# Designing an antibody Fv against Thioredoxin-like protein 4B

The target was Thioredoxin-like protein 4B: MSYILKTLRKKNEVDSIIRDTLEKVLVLRFGRPSDSACLHLDDVLCKSAREVSKFATVALVDIDSEDVQVYVNYFDITFIPSTIFFFNAHHMKMDSGMIMPFEFFQLLKIFFVGLIR

The starting Fv, numbered sequentially along each chain, was: VH: QVQLQQSGPRLVRPSQTLSLTCAISGDSISSSDYEWSWIRQSPSRGLEWLGRTFYSERWRNDYAVSVKSRITVNPDTSRNQFTLQLNSVTPEDTALYYCARVRRWDPDKIRNAFDYWGQGTLVTVSS VL: QSALTQPASVSGSPGQSITISCTGTSSDVGSLDYLNWYQQHPDKAPKVLLYEVSKRPSGVSSRFSGSKSGNTASLTISGLQAEDQADYHCSSKLSNGKWVFGGGTKLTVL

Predicted structure:
Amino acid sequence: MSYILKTLRKKNEVDSIIRDTLEKVLVLRFGRPSDSACLHLDDVLCKSAREVSKFATVALVDIDSEDVQVYVNYFDITFIPSTIFFFNAHHMKMDSGMIMPFEFFQLLKIFFVGLIR
Amino acid sequence: QVQLQQSGPRLVRPSQTLSLTCAISGDSISSSDYEWSWIRQSPSRGLEWLGRTFYSERWRNDYAVSVKSRITVNPDTSRNQFTLQLNSVTPEDTALYYCARVRRWDPDKIRNAFDYWGQGTLVTVSS
Amino acid sequence: QSALTQPASVSGSPGQSITISCTGTSSDVGSLDYLNWYQQHPDKAPKVLLYEVSKRPSGVSSRFSGSKSGNTASLTISGLQAEDQADYHCSSKLSNGKWVFGGGTKLTVL
């Protein structure tokens, strides 16, 4: 049985998951359930979530919800799907020379493959 | 209105424990929105973060490496306050001590910054 | 030593613009995306001027602006006024949840 990924539609849900996902990677996929690229990525994420659950939490954000527009603007979401990564409520950018945990690299490989396909 | 009110002794002998209290009004200490820190200031070291306590599924602490072996920060949910205990003090622990609040995460409010401070307590460690 | 380095002092005349720098001195500080600035007048607690590099709380004058480039963040004060004479501190939240402060900069308005 695949994991069912939670879709967040309220600001307070996004606030809480960012704030309270500690010592794990948080992956937020911004998109629409009806978009074909999002459906493809979500299928990959759903199949992978069980395997990475010790190291990462994955959640979907519905960009059509008015209540999450503060986040669409905050991250400047201009295309979908977009994936945003956190560690300890710290937005992770891929342009730094920081050393990443082994578990994080495995998660990145999974999402990178999904984005390519 | 959020206010942080500090209390505690201003003179401590070397080798004793420095103990300070920060009482919170206008917020709940147990809210997951916030973290609660102690910071001290001296002419030689400027501002120095000492540690924090916060609630996320459970009470959690982080301490600066420089004081980790001697420090404890405890919440007191019944009195809506938190305390600093610093063991085995020396004259180098003489400083102005502050408690301070951080909002942990909210994209449309001040966050990840010490936005409310207590009034400060000058603690002298002297024999 | 501080993981964030600031000049010990800067000075300027009324009406001028001045800049105070804050430089990360080790890889532990990271990207400075969570770099904050505080103003502290004598005998007062610090007050937030800027957070997340350049974001200005309600009630803070637009004369205060912030930027970063590489591992250095900058606070710029335009139209310098006498009441800007104070100490200025930078701080950063690290990815492990700990905090660091710069050594502080004393601004003198001539």
């Amino acid at each position: 049985m695949s994991y069912i990924l939670k879709t967040l539609r309220k600001k307070n849900e996004v606030d809480s998951i960012i704030r309270d996902t500690l010592e794990k990677v948080l992956v937020l996929r911004f998109g629409r359930p009806s978009d074909s690229a999002c459906l493809h990525l979500d299928d990959v994420l759903c199949k992978s979530a069980r395997e990475v659950s010790k190291f990462a939490t994955v959640a979907l954000v519905d960009i059509d919800s008015e209540d999450v527009q503060v986040y669409v603007n905050y991250f400047d979401i201009t295309f979908i799907p977009s994936t945003i990564f956190f560690f300890n409520a710290h937005h992770m950018k891929m342009d730094s020379g920081m050393i990443m945990p082994f578990e994080f690299f495995q998660l990145l490989k999974i999402f990178f493959v999904g984005l390519i396909r | 209105q959020v206010q942080l009110q500090q209390s505690g002794p201003r003179l401590v002998r070397p080798s004793q424990t420095l103990s300070l209290t920060c009482a919170i009004s206008g917020d709940s200490i147990s809210s997951s929105d916030y973290e609660w820190s102690w910071i001290r200031q001296s002419p030689s070291r400027g501002l120095e973060w000492l540690g924090r306590t916060f609630y996320s599924e459970r009470w959690r602490n982080d301490y600066a490496v420089s004081v980790k072996s001697r420090i404890t920060v405890n919440p007191d949910t019944s009195r809506n306050q938190f305390t600093l205990q610093l063991n085995s003090v020396t004259p180098e622990d003489t400083a102005l001590y502050y408690c301070a609040r951080v909002r942990r995460w909210d994209p449309d409010k001040i966050r990840n910054a010490f936005d409310y401070w207590g009034q400060g307590t000058l603690v002298t460690v002297s024999s | 030593q501080s993981a964030l380095t600031q000049p010990a002092s800067v000075s300027g005349s009324p009406g001028q613009s001045i800049t105070i720098s804050c430089t990360g001195t080790s890889s532990d500080v990271g990207s400075l995306d969570y770099l904050n600035w505080y103003q502290q007048h004598p005998d007062k607690a610090p007050k937030v001027l800027l957070y997340e590099v350049s974001k200005r709380p309600s009630g803070v004058s637009s004369r205060f602006s912030g930027s970063k480039s590489g591992n250095t963040a900058s606070l710029t004060i335009s139209g310098l006024q006498a009441e800007d004479q104070a100490d200025y501190h930078c701080s950063s939240k690290l990815s492990n949840g700990k905090w660091v402060f710069g050594g502080g900069t004393k601004l003198t308005v001539l």

All structures and binding outcomes here were predicted by computation, and none was measured in an experiment.

## Heavy CDR-H3 and the loops around it

The first variant combined heavy p.Phe54Arg in CDR-H2 with heavy p.Asp108Gly in CDR-H3, and predicted affinity was far lower than for the starting design. Phe54 had rested against target Leu22, while Asp108 had formed a salt bridge with target Lys11 and touched target Val70. The mutations put a charge beside a hydrophobic residue and removed a charge pair. No reliable binding position emerged, and the starting design remained the current lead.

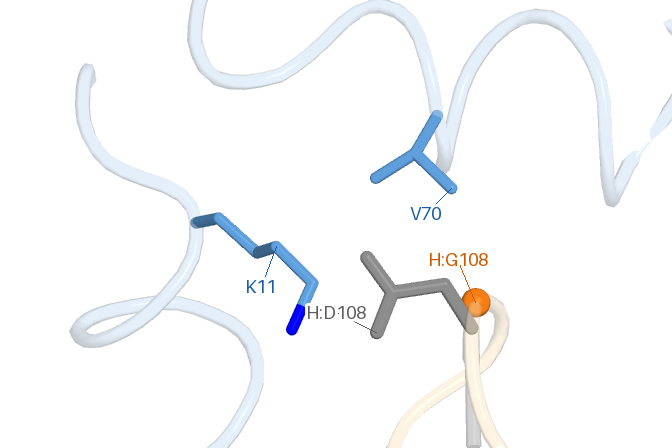
Heavy p.Asp108Gly with target Lys11 and Val70, showing the old side chain in gray, the new one in orange and target residues in blue. Only one of the repeated predictions is pictured each time, with dashes for its possible hydrogen bonds; only those that persist from model to model count as bonds in the text.

Heavy p.Glu35Ala in CDR-H1 and heavy p.Asp106Gly in CDR-H3 brought a large predicted loss. Neither residue at position 35 made steady target contact. Asp106 had paired with target Lys11, despite lying near the like charge of target Asp15. Glycine held no lasting contact, and the Fv sat differently, perhaps reflecting the missing salt bridge or altered loop shapes.

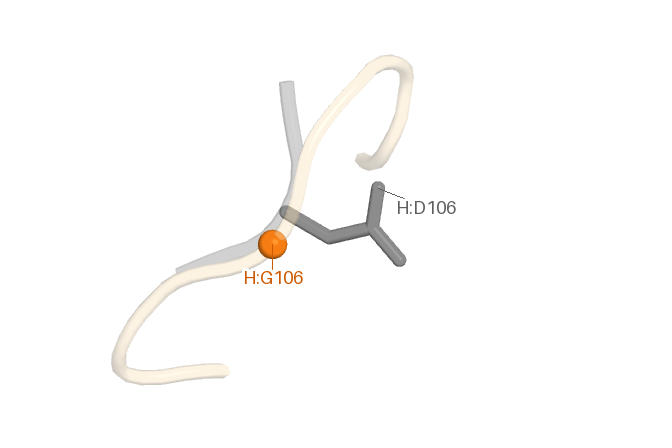
Heavy p.Asp106Gly, with the earlier binder overlaid on the new pose.

With light p.Lys55His in CDR-L2 and light p.Leu94His in CDR-L3, predicted affinity was essentially unchanged. Position 55 gave up a glancing contact with target Tyr74, and position 94 only brushed target His90 before and after. Both seemed peripheral, and neither mutation was kept.

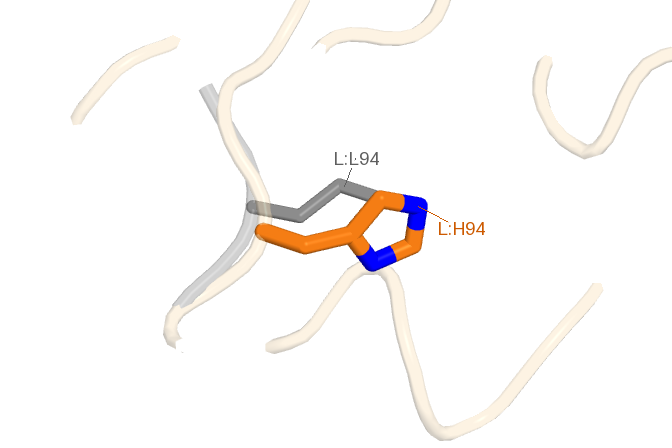
Light p.Leu94His in close-up.

The next variant carried heavy p.Ser32Asp in CDR-H1 and heavy p.Trp105Tyr in CDR-H3, and the predicted effect was strongly negative. Ser32 had merely grazed target Arg19 and Asp20. Trp105 had nestled among target Ile18, Arg19, Tyr71, Tyr74 and Phe86, with a hydrogen bond to Tyr71. The variant could not be placed with confidence. Tyrosine may have filled that space poorly, or the new aspartate may have repelled target Asp20.

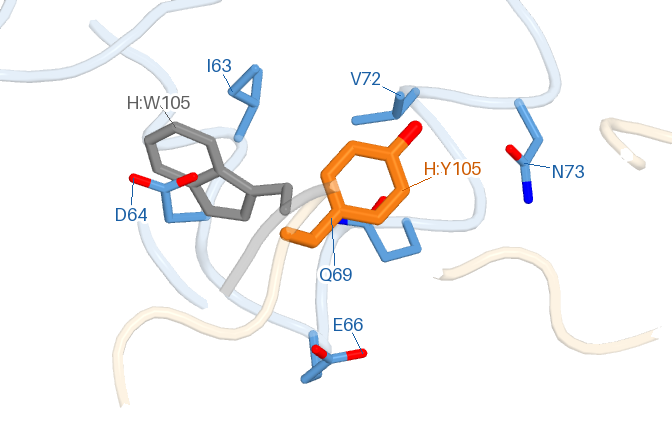
Heavy p.Trp105Tyr with target Ile63, Asp64, Glu66 and Gln69, the earlier binder overlaid on the new pose.

## The light chain around target His90 and His91

Light p.Asp33Tyr in CDR-L1 and light p.Ser95Thr in CDR-L3 produced a predicted gain, and this variant became the current lead. Asp33 had formed a salt bridge with target Lys93. Tyr33 instead lay against target His91, on a strand, and hydrogen-bonded to it and to target Tyr74. Thr95 preserved serine's backbone hydrogen bond to target Asn88 and its packing against target His90. A ring with a hydroxyl plausibly suited this aromatic, polar patch, although neither mutation was tested alone.

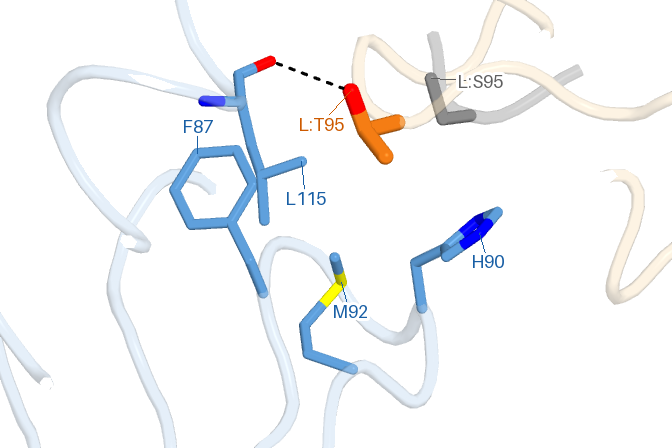
Light p.Ser95Thr with target Phe87, His90, Met92 and Leu115.

Pairing light p.Glu52Trp in CDR-L2 with light p.Lys93Thr in CDR-L3 left predicted affinity far below that of the current lead. Glu52 had hydrogen-bonded to target Tyr74, while light Lys93 had scarcely reached target His90. No dependable complex was modelled. Replacing a hydrogen-bond acceptor with a bulky ring was one possible cause.

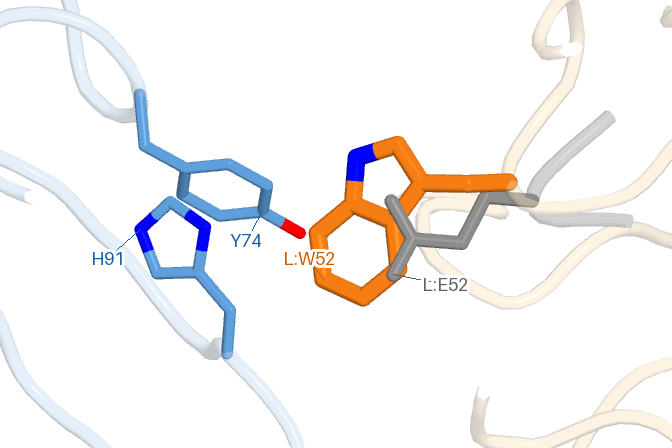
Light p.Glu52Trp with target Tyr74 and His91.

## The heavy chain along the target's helices

For heavy p.Ser56Tyr in CDR-H2 with heavy p.Arg104Gln in CDR-H3, the predicted loss was large. Both original residues had engaged target Asp20, Ser56 through a hydrogen bond and Arg104 through a salt bridge. Arg104 had also lain along target Arg19 and hydrogen-bonded to its backbone. The new arrangement was uncertain, but glutamine lacked the complementary charge, and tyrosine may have crowded the site.

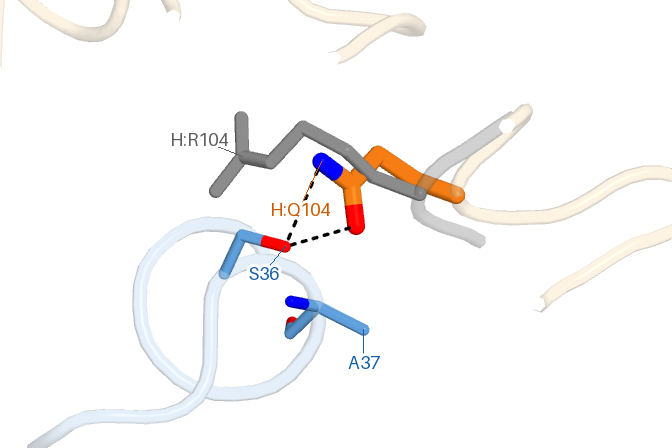
Heavy p.Arg104Gln with target Ser36 and Ala37, the earlier binder overlaid on the new pose.

Heavy p.Ser32Asn and heavy p.Asp108Gln came next, and predicted affinity was higher, so both joined the current lead. Asn32 kept the backbone hydrogen bond that Ser32 had by then formed with target Arg19. Asp108 had only skimmed target Lys11 and Val70 in the preceding lead, whereas Gln108 packed against both. Light Lys93 also gained a backbone hydrogen bond to target His90. Glutamine's longer, neutral side chain may have fitted better, but its share of the gain was not isolated.

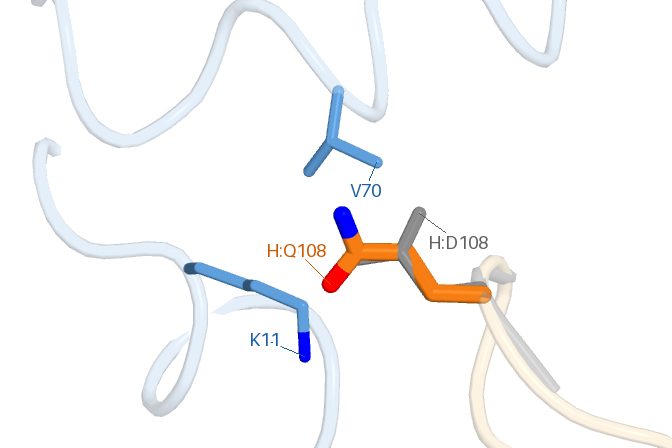
Heavy p.Asp108Gln with target Lys11 and Val70.

Combining heavy p.Ser56Arg with heavy p.Arg111Leu in CDR-H3 had a strongly negative predicted effect. Ser56 had hydrogen-bonded to target Asp20, and Arg111 had leaned on target Tyr74. Although arginine at position 56 could in principle have paired with the aspartate, no trustworthy pose appeared. It may have been too long, or leucine may have been a poor substitute beside the tyrosine.

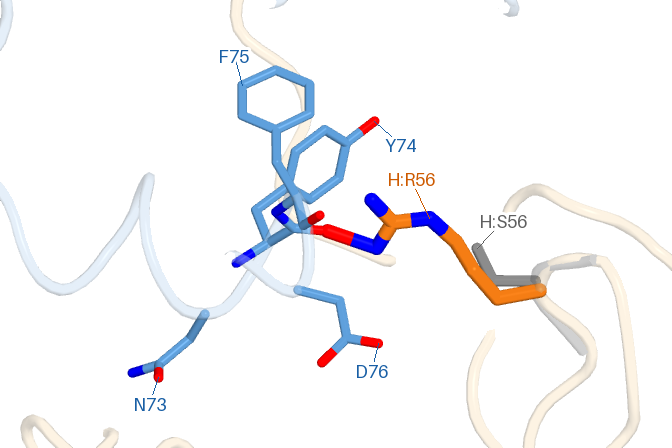
Heavy p.Ser56Arg with target Asn73, Tyr74, Phe75 and Asp76, the earlier binder overlaid on the new pose.

## Both chains around target Tyr74

Heavy p.Pro107Ala in CDR-H3 and light p.Tyr34Met in CDR-L1 gave lower predicted affinity. Pro107 had fitted against target Lys11, Val70, Tyr71 and Tyr74. Alanine kept only the Val70 and Tyr71 packing, adding a backbone hydrogen bond to target Asp15. Met34 still touched target His90 but lost tyrosine's packing on target His91 and the hydrogen bond to that residue's backbone. These losses apparently outweighed the additions, which included a hydrogen bond from heavy Asn32 to target Asp20.

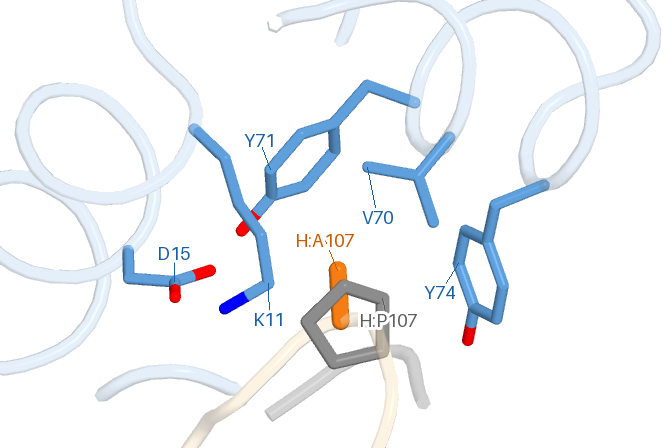
Heavy p.Pro107Ala with target Lys11, Asp15, Val70, Tyr71 and Tyr74.

When heavy p.Asn32Trp accompanied heavy p.Pro107Asp, predicted affinity was much lower. Asn32 had made a backbone hydrogen bond to target Arg19, and Pro107 had occupied a largely hydrophobic patch. The variant had no convincing placement. A charge in that patch, the loss of proline's rigidity or the bulk at position 32 could each have contributed.

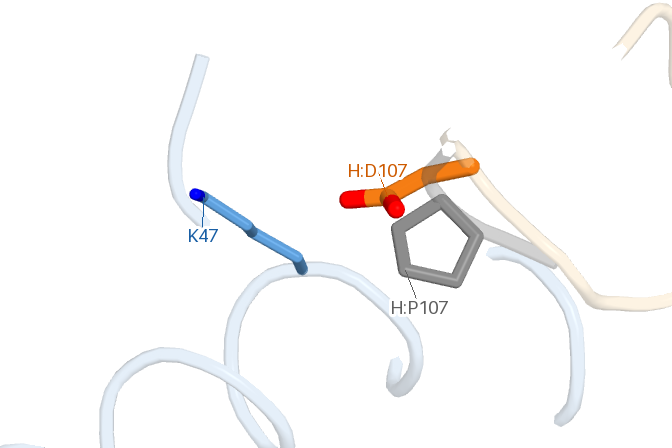
Heavy p.Pro107Asp with target Lys47, the earlier binder overlaid on the new pose.

Heavy p.Arg111Tyr, together with light p.Asn96Tyr in CDR-L3, led to a large predicted loss. Position 111 exchanged packing on target Tyr74 for a hydrogen bond. Position 96, formerly just within reach of target Asn88, now hydrogen-bonded to the backbone of target Leu115 and touched target Ile116. Heavy Trp105 lost its packing on target Asp15 and Arg19, but gained a backbone hydrogen bond to Arg19 and contact with target Phe75. With so much gained, the contacts did not readily explain the result.

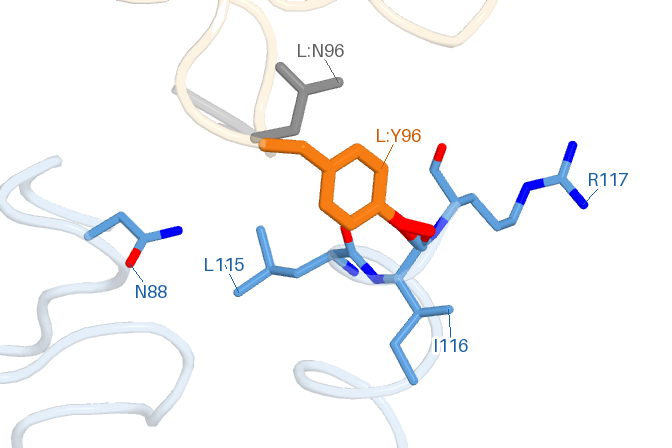
Light p.Asn96Tyr with target Asn88, Leu115, Ile116 and Arg117.

The predicted effect of light p.Tyr34Asn with light p.Glu52Trp was sharply negative. Asn34 hydrogen-bonded to target His90 but lost tyrosine's packing there and its hold on target His91. Trp52 made only faint contact with target Tyr74 and His91, giving up glutamate's hydrogen bond to Tyr74. Light Tyr33 also stopped packing on target His91, and heavy Asp106 lost its salt bridge to target Lys11, suggesting a disturbance across both chains.

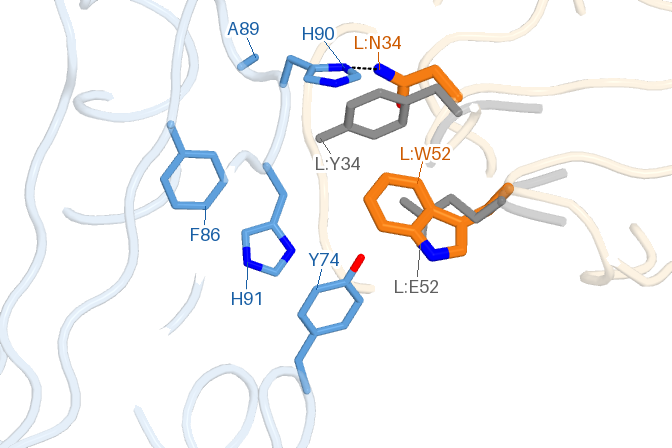
Light p.Tyr34Asn and p.Glu52Trp with target Tyr74, Phe86, Ala89, His90 and His91.

## Target Arg19, Asp20 and the His90 strand

A variant with heavy p.Ser56Arg and light p.Thr95Phe showed far lower predicted affinity. Ser56 had hydrogen-bonded to target Asp20. Thr95 had sat against target His90 and Met92, with a backbone hydrogen bond to target Asn88. The binding geometry was unresolved, possibly because large side chains had replaced small ones at close quarters.

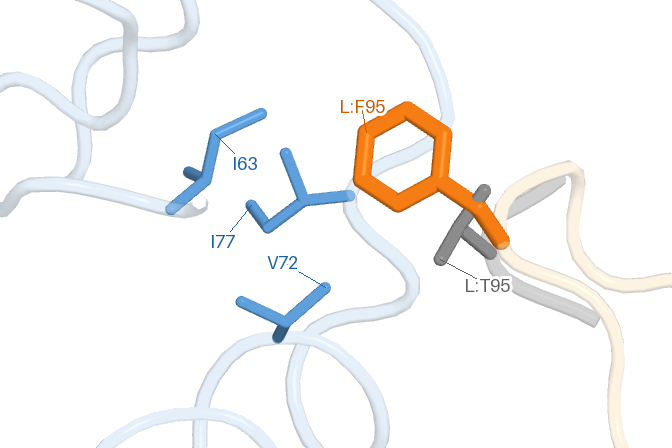
Light p.Thr95Phe with target Ile63, Val72 and Ile77, the earlier binder overlaid on the new pose.

Heavy p.Asp33Tyr in CDR-H1 was paired with the reversion heavy p.Gln108Asp, and the predicted loss was large. Heavy Tyr33 packed against target Arg19, where aspartate had formed a salt bridge. Asp108 formed a salt bridge with target Lys11 in place of glutamine's packing on Lys11 and Val70. This was consistent with a preference for charge at position 33 and neutral packing at 108, though the effects could not be separated.

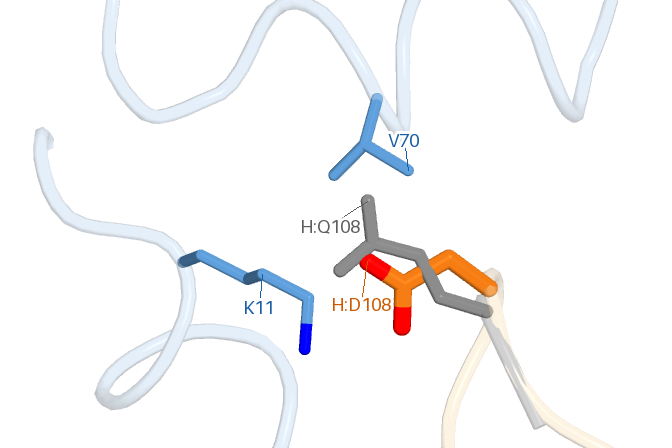
Heavy p.Gln108Asp with target Lys11 and Val70.

With heavy p.Ser56Arg and light p.Tyr34Phe, the predicted effect was strongly negative. Serine's hydroxyl had bonded to target Asp20 and tyrosine's to the backbone of target His91, and both groups were now gone. No reliable pose was found. Since every variant containing Arg56 had fared badly, this said little about phenylalanine alone.

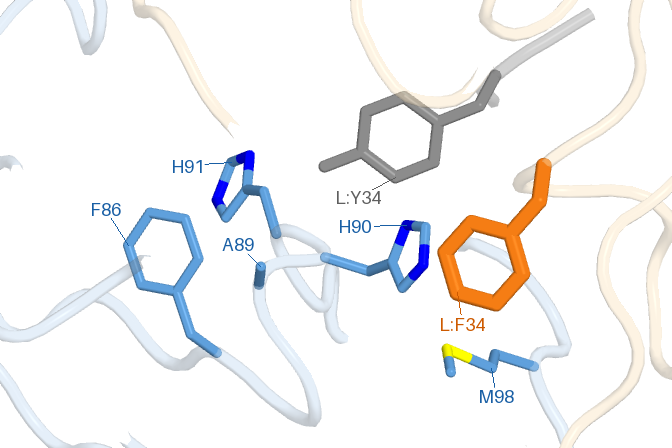
Light p.Tyr34Phe with target Phe86, Ala89, His90, His91 and Met98.

## The whole interface

The best design carried heavy p.Ser32Asn and p.Asp108Gln with light p.Asp33Tyr and p.Ser95Thr. Its predicted affinity was higher than at the start, and its interface was modelled with confidence.

Its sequence was: VH: QVQLQQSGPRLVRPSQTLSLTCAISGDSISSNDYEWSWIRQSPSRGLEWLGRTFYSERWRNDYAVSVKSRITVNPDTSRNQFTLQLNSVTPEDTALYYCARVRRWDPQKIRNAFDYWGQGTLVTVSS VL: QSALTQPASVSGSPGQSITISCTGTSSDVGSLYYLNWYQQHPDKAPKVLLYEVSKRPSGVSSRFSGSKSGNTASLTISGLQAEDQADYHCSSKLTNGKWVFGGGTKLTVL

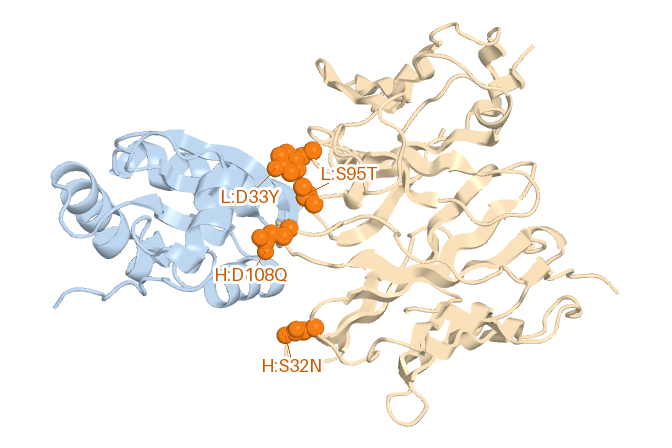
The final complex, with the target pale blue, the binder pale orange and side chains that differ from the start as orange spheres.

Because mutations came in pairs, preferences at single positions remained inferences. On the target's helices, the predictions favored a large aromatic at heavy 105, proline at heavy 107 and neutral glutamine at heavy 108. Complementary charges surrounded them: heavy Asp33, Arg104 and Asp106 faced target Arg19, Asp20 and Lys11, respectively. Small polar residues suited heavy 32 and 56, while heavy Phe54 covered target Leu22 and heavy Arg111 lay on target Tyr74.

Along the target's His90 strand, the predictions favored tyrosines at light 33 and 34 and a compact threonine at light 95, with light Glu52 hydrogen-bonding to target Tyr74 nearby. They argued against bulky residues at heavy 32 and 56 or light 52 and 95, glycine at heavy 106 or 108, and giving up the complementary charges or the close packing of CDR-H3.